The target is a PTS EIIB type-2 domain-containing protein from Anaerolineae.

Target sequence: MRIIIISGCSAGVAHSKMITAALRKELESRQFEVAVEEHGGWGSPKRIDSEFIRTADLVILVTAIRIMGMERFQHLPIYKEEVHKALMNPKETVDKALEMLQNVKKE

Starting nanobody, numbered sequentially along the chain like the target: QVQLVESGGGLVQAGGSLRLSCAASGFTDRIHRAHWYRQAPGKEREWVAAINWSNGNSHYADSVKGRFTISRDNAKNTVYLQMNSLKPEDTAVYYCNVRALSRGFRPAEYWGQGTQVTVSA

The two are predicted to dock like this:
Amino acid sequence: MRIIIISGCSAGVAHSKMITAALRKELESRQFEVAVEEHGGWGSPKRIDSEFIRTADLVILVTAIRIMGMERFQHLPIYKEEVHKALMNPKETVDKALEMLQNVKKE
Amino acid sequence: QVQLVESGGGLVQAGGSLRLSCAASGFTDRIHRAHWYRQAPGKEREWVAAINWSNGNSHYADSVKGRFTISRDNAKNTVYLQMNSLKPEDTAVYYCNVRALSRGFRPAEYWGQGTQVTVSA
């Protein structure tokens, strides 16, 4: 499964990179394929390959700023999380995002 | 044991229609998304369509938009591809791909064996 992480912090791209690094590490330890896009720096962010976006399964959005180009993800489920929550407990952020996909009770 | 069984392929004249099915059996995990891929002779495998299992939202490759429809039946754990207005360039082996989360929120991915679709002029 392919997971997209979009981060954005008004304090700068360094915080955006901290968010994506923490979430990426957690997801990759669970054998997910991950692509990241970090906003809040100077200039345009390095965009995720369009083929990855077409075949992706989930977007995790962690931003305090407006993200340009979100129309690229309109076909995907999006889990939104607050910046401070994602930094303080990345495992919980990942668990909640995946629980959104599994919102069908079994038994 | 998880199995994906594709059916509905065959030979059809250009302008015709086919309906592909992909029956998923042996699943204990929740299906998240399903995809159709195809591979024409001498070409790389290309993505065709995807559907979100929970809400039925779908999207398509530009080459098939308006002609192909992906759907699913939750009760039967089955994915469909309705192919209309078929062209010779749609000739390929069509593969079903199902993605699920296992217990502990780990990814699982399954592929069918493929079904041949041949569109004659």

All structures and binding effects described here are computed by a model, and none has been measured.

## Candidate 1: H32V, N52E, R99S, L101V

With these four changes, the nanobody scores below the starting design. No reliable pose emerges, so only the old contacts offer clues. Binder H32 in CDR1 and R99 in CDR3 both engage target D57, through a backbone hydrogen bond and a salt bridge respectively. Shorter, neutral replacements could weaken that anchor, but no single change can be blamed.

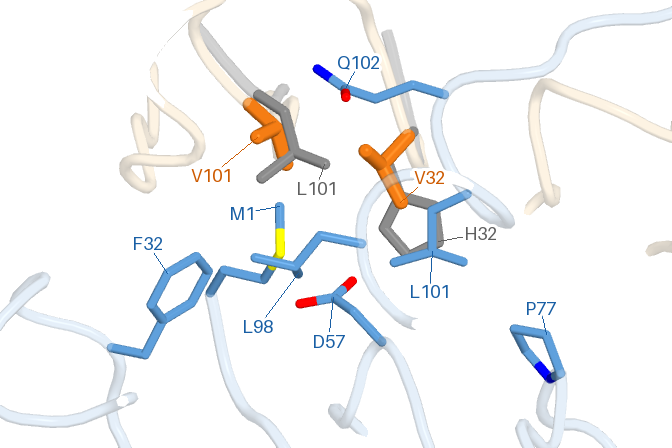
Binder L101V and H32V near target M1, F32, D57 and L101, with old side chains gray, new ones orange and target residues blue. In every panel, a dashed line is a polar contact in that particular model; the discussion ignores those that don't recur across predictions.

## Candidate 2: L101I

L101I in CDR3 leaves the modelled interaction about the same. Isoleucine trades target F32 for L98, while keeping contact with target M1, L101 and Q102 and the backbone hydrogen bond to Q102. This largely hydrophobic patch appears to accept either isomer. The starting design remains the current lead.

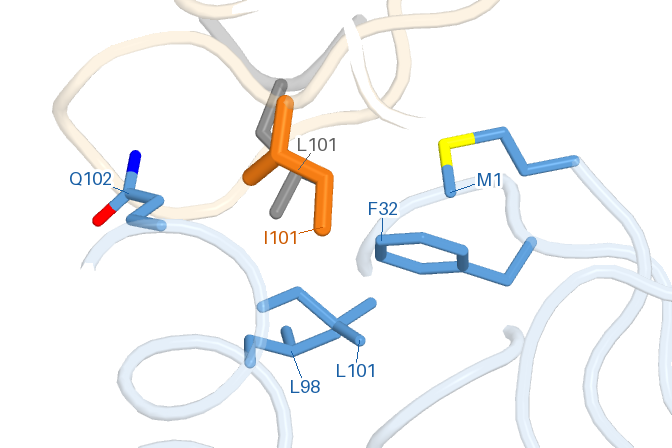
Binder L101I beside target M1, F32, L98, L101 and Q102.

## Candidate 3: R30E, H32F, R99L, F105W

The combination is computed to be unfavorable, and the model cannot place the binder with confidence. Neither leucine at binder position 99 nor phenylalanine at 32 offers a polar side chain to target D57. That is a plausible cost, though it cannot be separated from the charge reversal at 30 or the larger ring at 105.

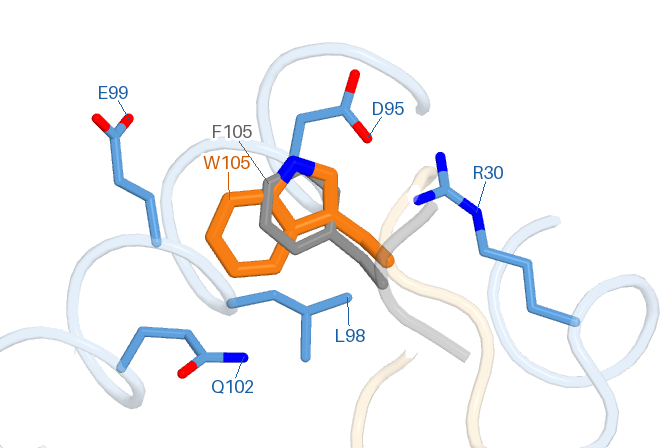
Binder F105W near target L98, E99 and Q102.

## Candidate 4: R106N

R106N in CDR3 scores below the current lead. The arginine only grazes target S29, R30 and F32, and the variant has no dependable pose, so the contacts do not explain the loss.

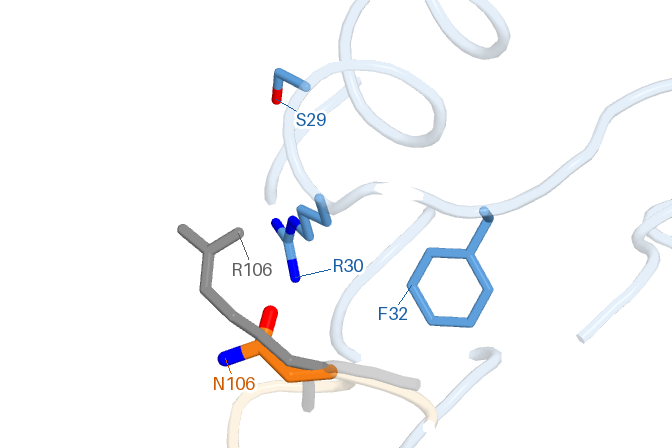
Binder R106N near target S29, R30 and F32, with the variant laid onto the earlier pose.

## Candidate 5: R30T

R30T in CDR1 is computed to be neutral. The arginine brushes target Q102 and K105, whereas threonine rests against K105. The long, charged side chain seems dispensable here, but the current lead stays.

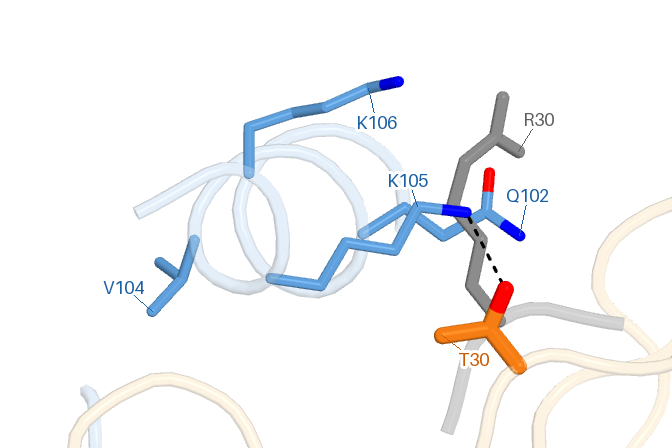
Binder R30T near target Q102 and K105.

## Candidate 6: T28N

After T28N in CDR1, the candidate scores level with the current lead. Neither side chain holds a steady contact with the target. Binder R99 now lies near the like-charged target R2, with no evident net cost. The change is not kept.

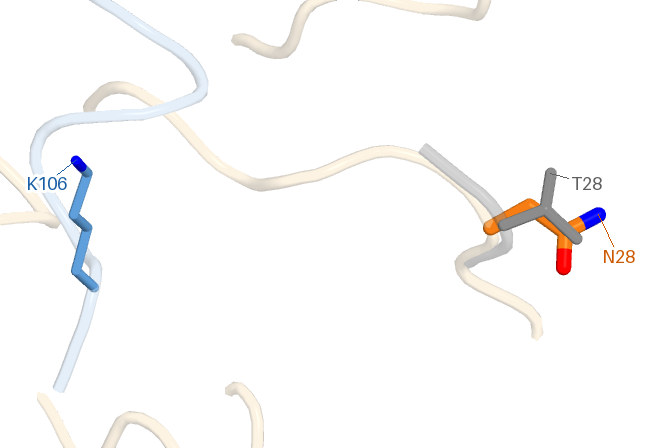
Binder T28N with target K106.

## Candidate 7: F105H

F105H in CDR3 makes little difference to the modelled interaction. Phenylalanine lies against L98, E99 and Q102 on a target helix. Histidine still covers L98 and E99 and hydrogen-bonds to Q102, perhaps making up for its less hydrophobic ring. The current lead is unchanged.

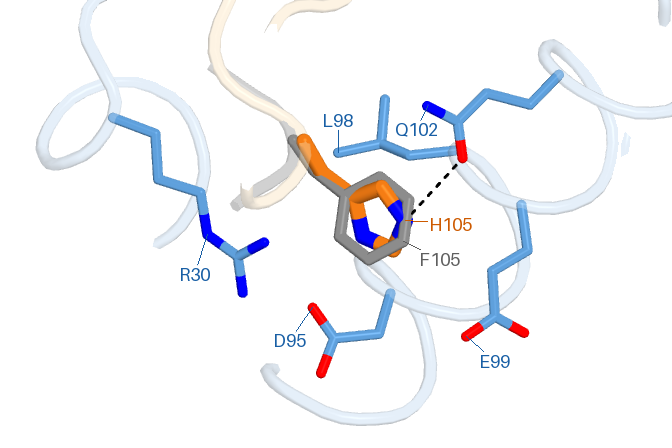
Binder F105H beside target L98, E99 and Q102.

## Candidate 8: R30N

R30N scores about the same as the current lead. Asparagine makes only glancing contact with target Q102, and binder H32 loses its packing against target D57. In this setting the change offers no advantage and is set aside.

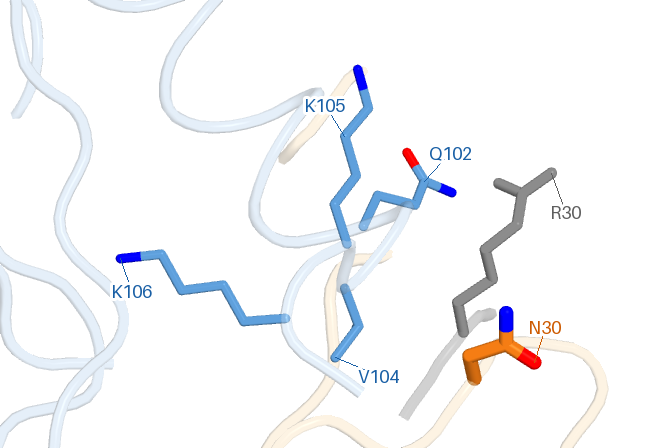
Binder R30N near target Q102 and K105.

## Candidate 9: R99Y

With R99Y, the modelled interaction gets weaker, and no trustworthy pose remains. Arginine touches target M1, hydrogen-bonds to the backbone of T55 and forms a salt bridge with D57. Tyrosine cannot supply that charge pairing. Because this change stands alone, it is more direct evidence that the arginine matters.

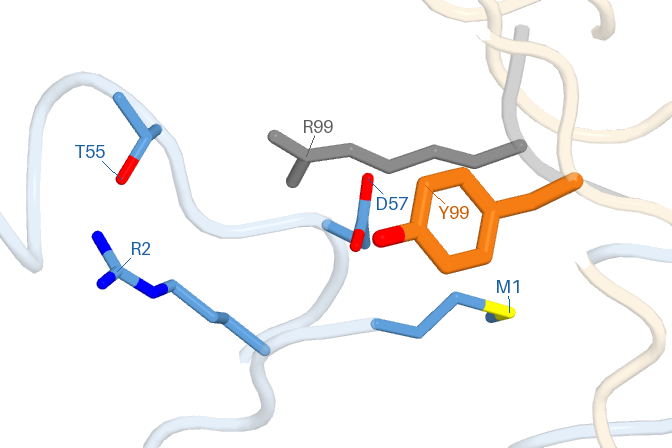
Binder R99Y near target M1, T55 and D57.

## Candidate 10: R30N, R33A, L101I, F105L

Together these changes score above the starting design and become the current lead. The pose shifts. Binder N30 now hydrogen-bonds to the backbone of target Q102, while binder I101 and L105 lie along the helix bearing L98 and Q102. In CDR2, binder N57 and S58 gain hydrogen bonds to target Q74.

R33A gives up a salt bridge with target D57 and a hydrogen bond to the A56 backbone, so these are evidently not essential. R30N and L101I were each neutral alone, which suggests that the gain comes from R33A, F105L or the combination.

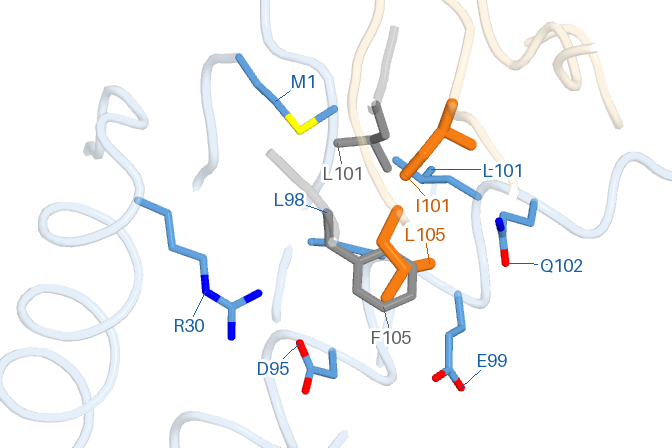
Binder L101I and F105L beside target L98, E99, L101 and Q102.

## Candidate 11: S54G

S54G in CDR2 is computed to be favorable and is carried forward. Serine only skims target K105, and glycine likewise skims V104, K105 and E107. The pose moves again: binder H59 regains a hydrogen bond to the target R54 backbone, and binder R99 and I101 return to target M1, while the bonds to Q74 disappear. Glycine's backbone freedom may let the loop settle differently, which would make the benefit indirect.

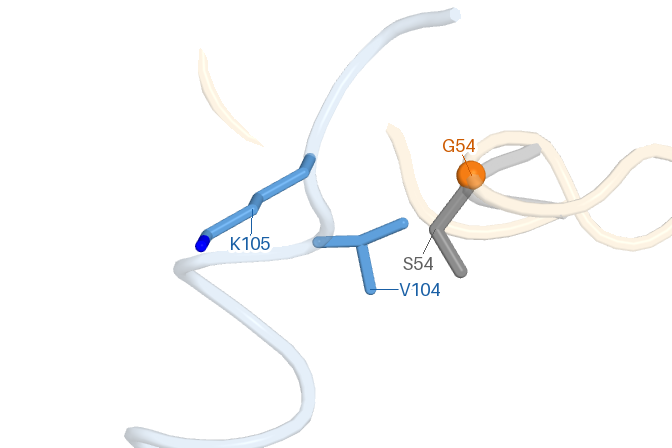
Binder S54G near target V104 and K105, with the old binder laid onto the new pose.

## Candidate 12: G54N, N55Y, R99K, I101W

The modelled interaction gets much weaker with this set, and the binder's placement becomes uncertain. Tryptophan may be too bulky for the patch around target M1, F32, L98 and L101 that isoleucine covers. Lysine keeps the charge at binder position 99 but has less hydrogen-bonding capacity. With two CDR2 changes as well, the cause is unresolved.

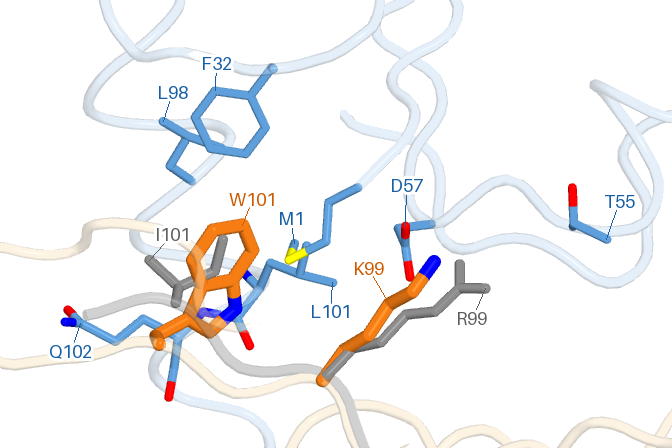
Binder I101W and R99K near target M1, F32, D57 and L101, with the variant laid onto the earlier pose.

## Candidate 13: P107V

P107V in CDR3 scores far below the current lead. Proline sits against target M1 and F32, whereas valine touches M1 and D57 in a shifted pose. Binder H32 loses target L101, W47 loses T55, and H59 loses its bond to R54, despite new CDR2 contacts with target Q74 and H75. Proline's rigid ring probably helps hold CDR3 in a shape that suits the whole interface.

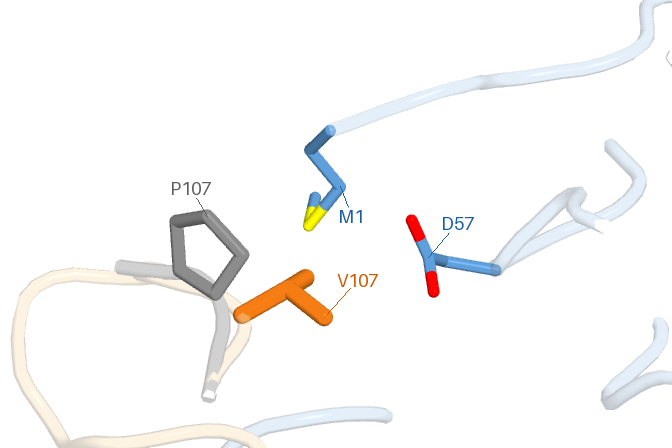
Binder P107V near target M1 and D57, with the old binder laid onto the new pose.

## Candidate 14: G54S, R99K, L105G, P107S

This group of changes is computed to be unfavorable. Binder K99 keeps the salt bridge to target D57 but lacks arginine's bond to the T55 backbone. Glycine at 105 gives up leucine's packing against target D95, L98 and E99. Both new serines form hydrogen bonds to the target backbone, yet these apparently cannot offset the lost packing, glycine flexibility or proline rigidity. The individual costs are unknown.

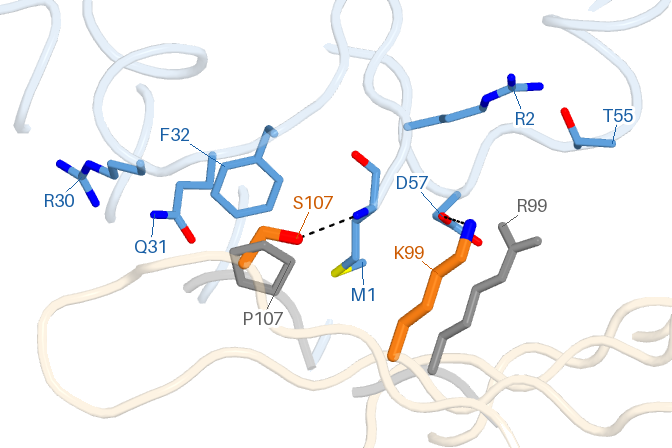
Binder P107S and R99K near target M1, R30, F32, T55 and D57.

## Candidate 15: H32Y

With H32Y in CDR1, the modelled interaction gets stronger, and this candidate becomes the current lead. Like histidine, tyrosine contacts target M1, D57 and L101 and hydrogen-bonds to D57. Its larger ring may fill the site better while retaining a polar group.

Elsewhere, binder N30 gains a bond to the target L101 backbone, and binder H35 and Y37 meet target T55. Binder R99 and I101 leave target M1, and H59 loses its bond to R54, so the gain may reflect a broader adjustment.

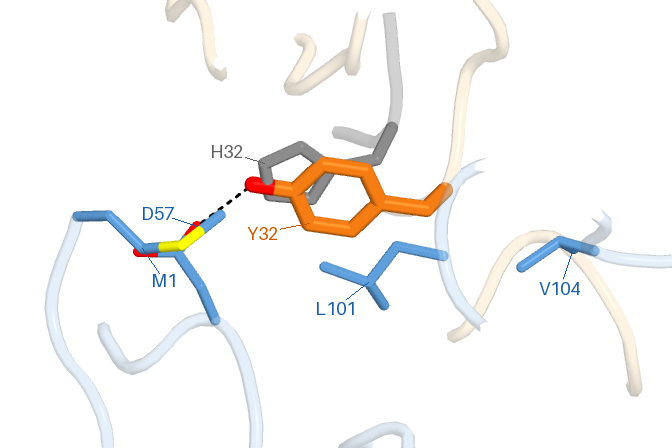
Binder H32Y beside target M1, D57 and L101.

## Candidate 16: A50S

A50S in CDR2 scores far below the current lead and is discarded. Alanine's methyl group rests against target H75, but serine makes only faint contact with R54 and H75, and binder H35 loses target T55. A hydroxyl may be poorly accommodated in this snug spot, although the contacts only partly explain so large a drop.

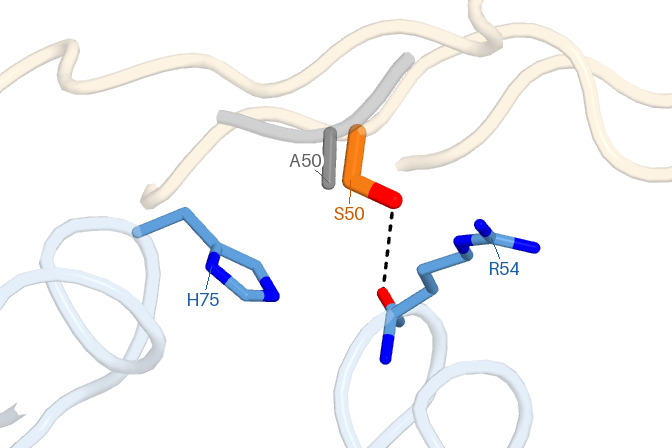
Binder A50S near target R54 and H75.

## The final design

Candidate 15 is the best overall, carrying R30N, H32Y, R33A, S54G, L101I and F105L. It scores far above the starting design, and its interface is predicted with confidence.

Final sequence: QVQLVESGGGLVQAGGSLRLSCAASGFTDNIYAAHWYRQAPGKEREWVAAINWGNGNSHYADSVKGRFTISRDNAKNTVYLQMNSLKPEDTAVYYCNVRAISRGLRPAEYWGQGTQVTVSA

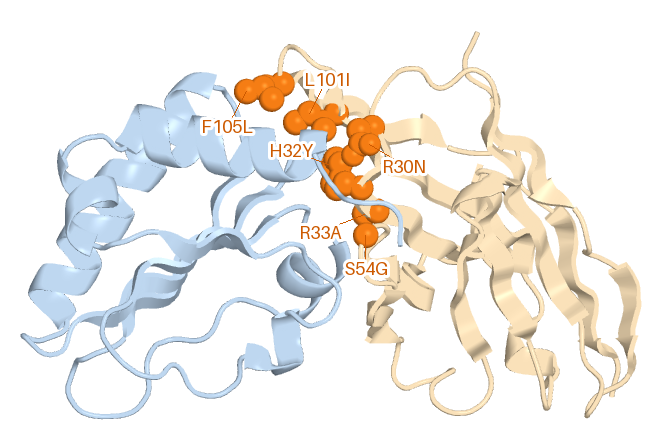
The final complex, with the target pale blue, the binder pale orange and side chains that differ from the start as orange spheres.

## What this target wants from a binder

The predictions favor a polar anchor around target D57. Arginine at binder position 99 supplies a salt bridge and hydrogen bonds to the T55 and A56 backbone. Tyrosine at 32 combines a bond to D57 with packing against target M1 and L101.

Along the target helix bearing L98 to Q102, the favored design uses medium-sized hydrophobic side chains, binder I101 and L105, while binder N30 bonds to the backbone. Positions 30 and 105 tolerate some variety. Binder P107 covers target M1 and F32 and probably shapes CDR3.

In CDR2, the predictions favor glycine at 54 and a small nonpolar alanine at 50, which meets target H75 alongside binder N52 and H59. Binder H35, Y37 and W47 surround target T55. Binder N57 and S58 bond to target Q74, and framework R72 pairs with target E107.

The computed results argue against replacing binder R99, P107 or A50, and against R106N despite that arginine's sparse contacts. Tryptophan at 101 and glycine at 105 are suspect, though only tried alongside other changes. Extra hydrogen bonds alone do not ensure a stronger predicted interaction.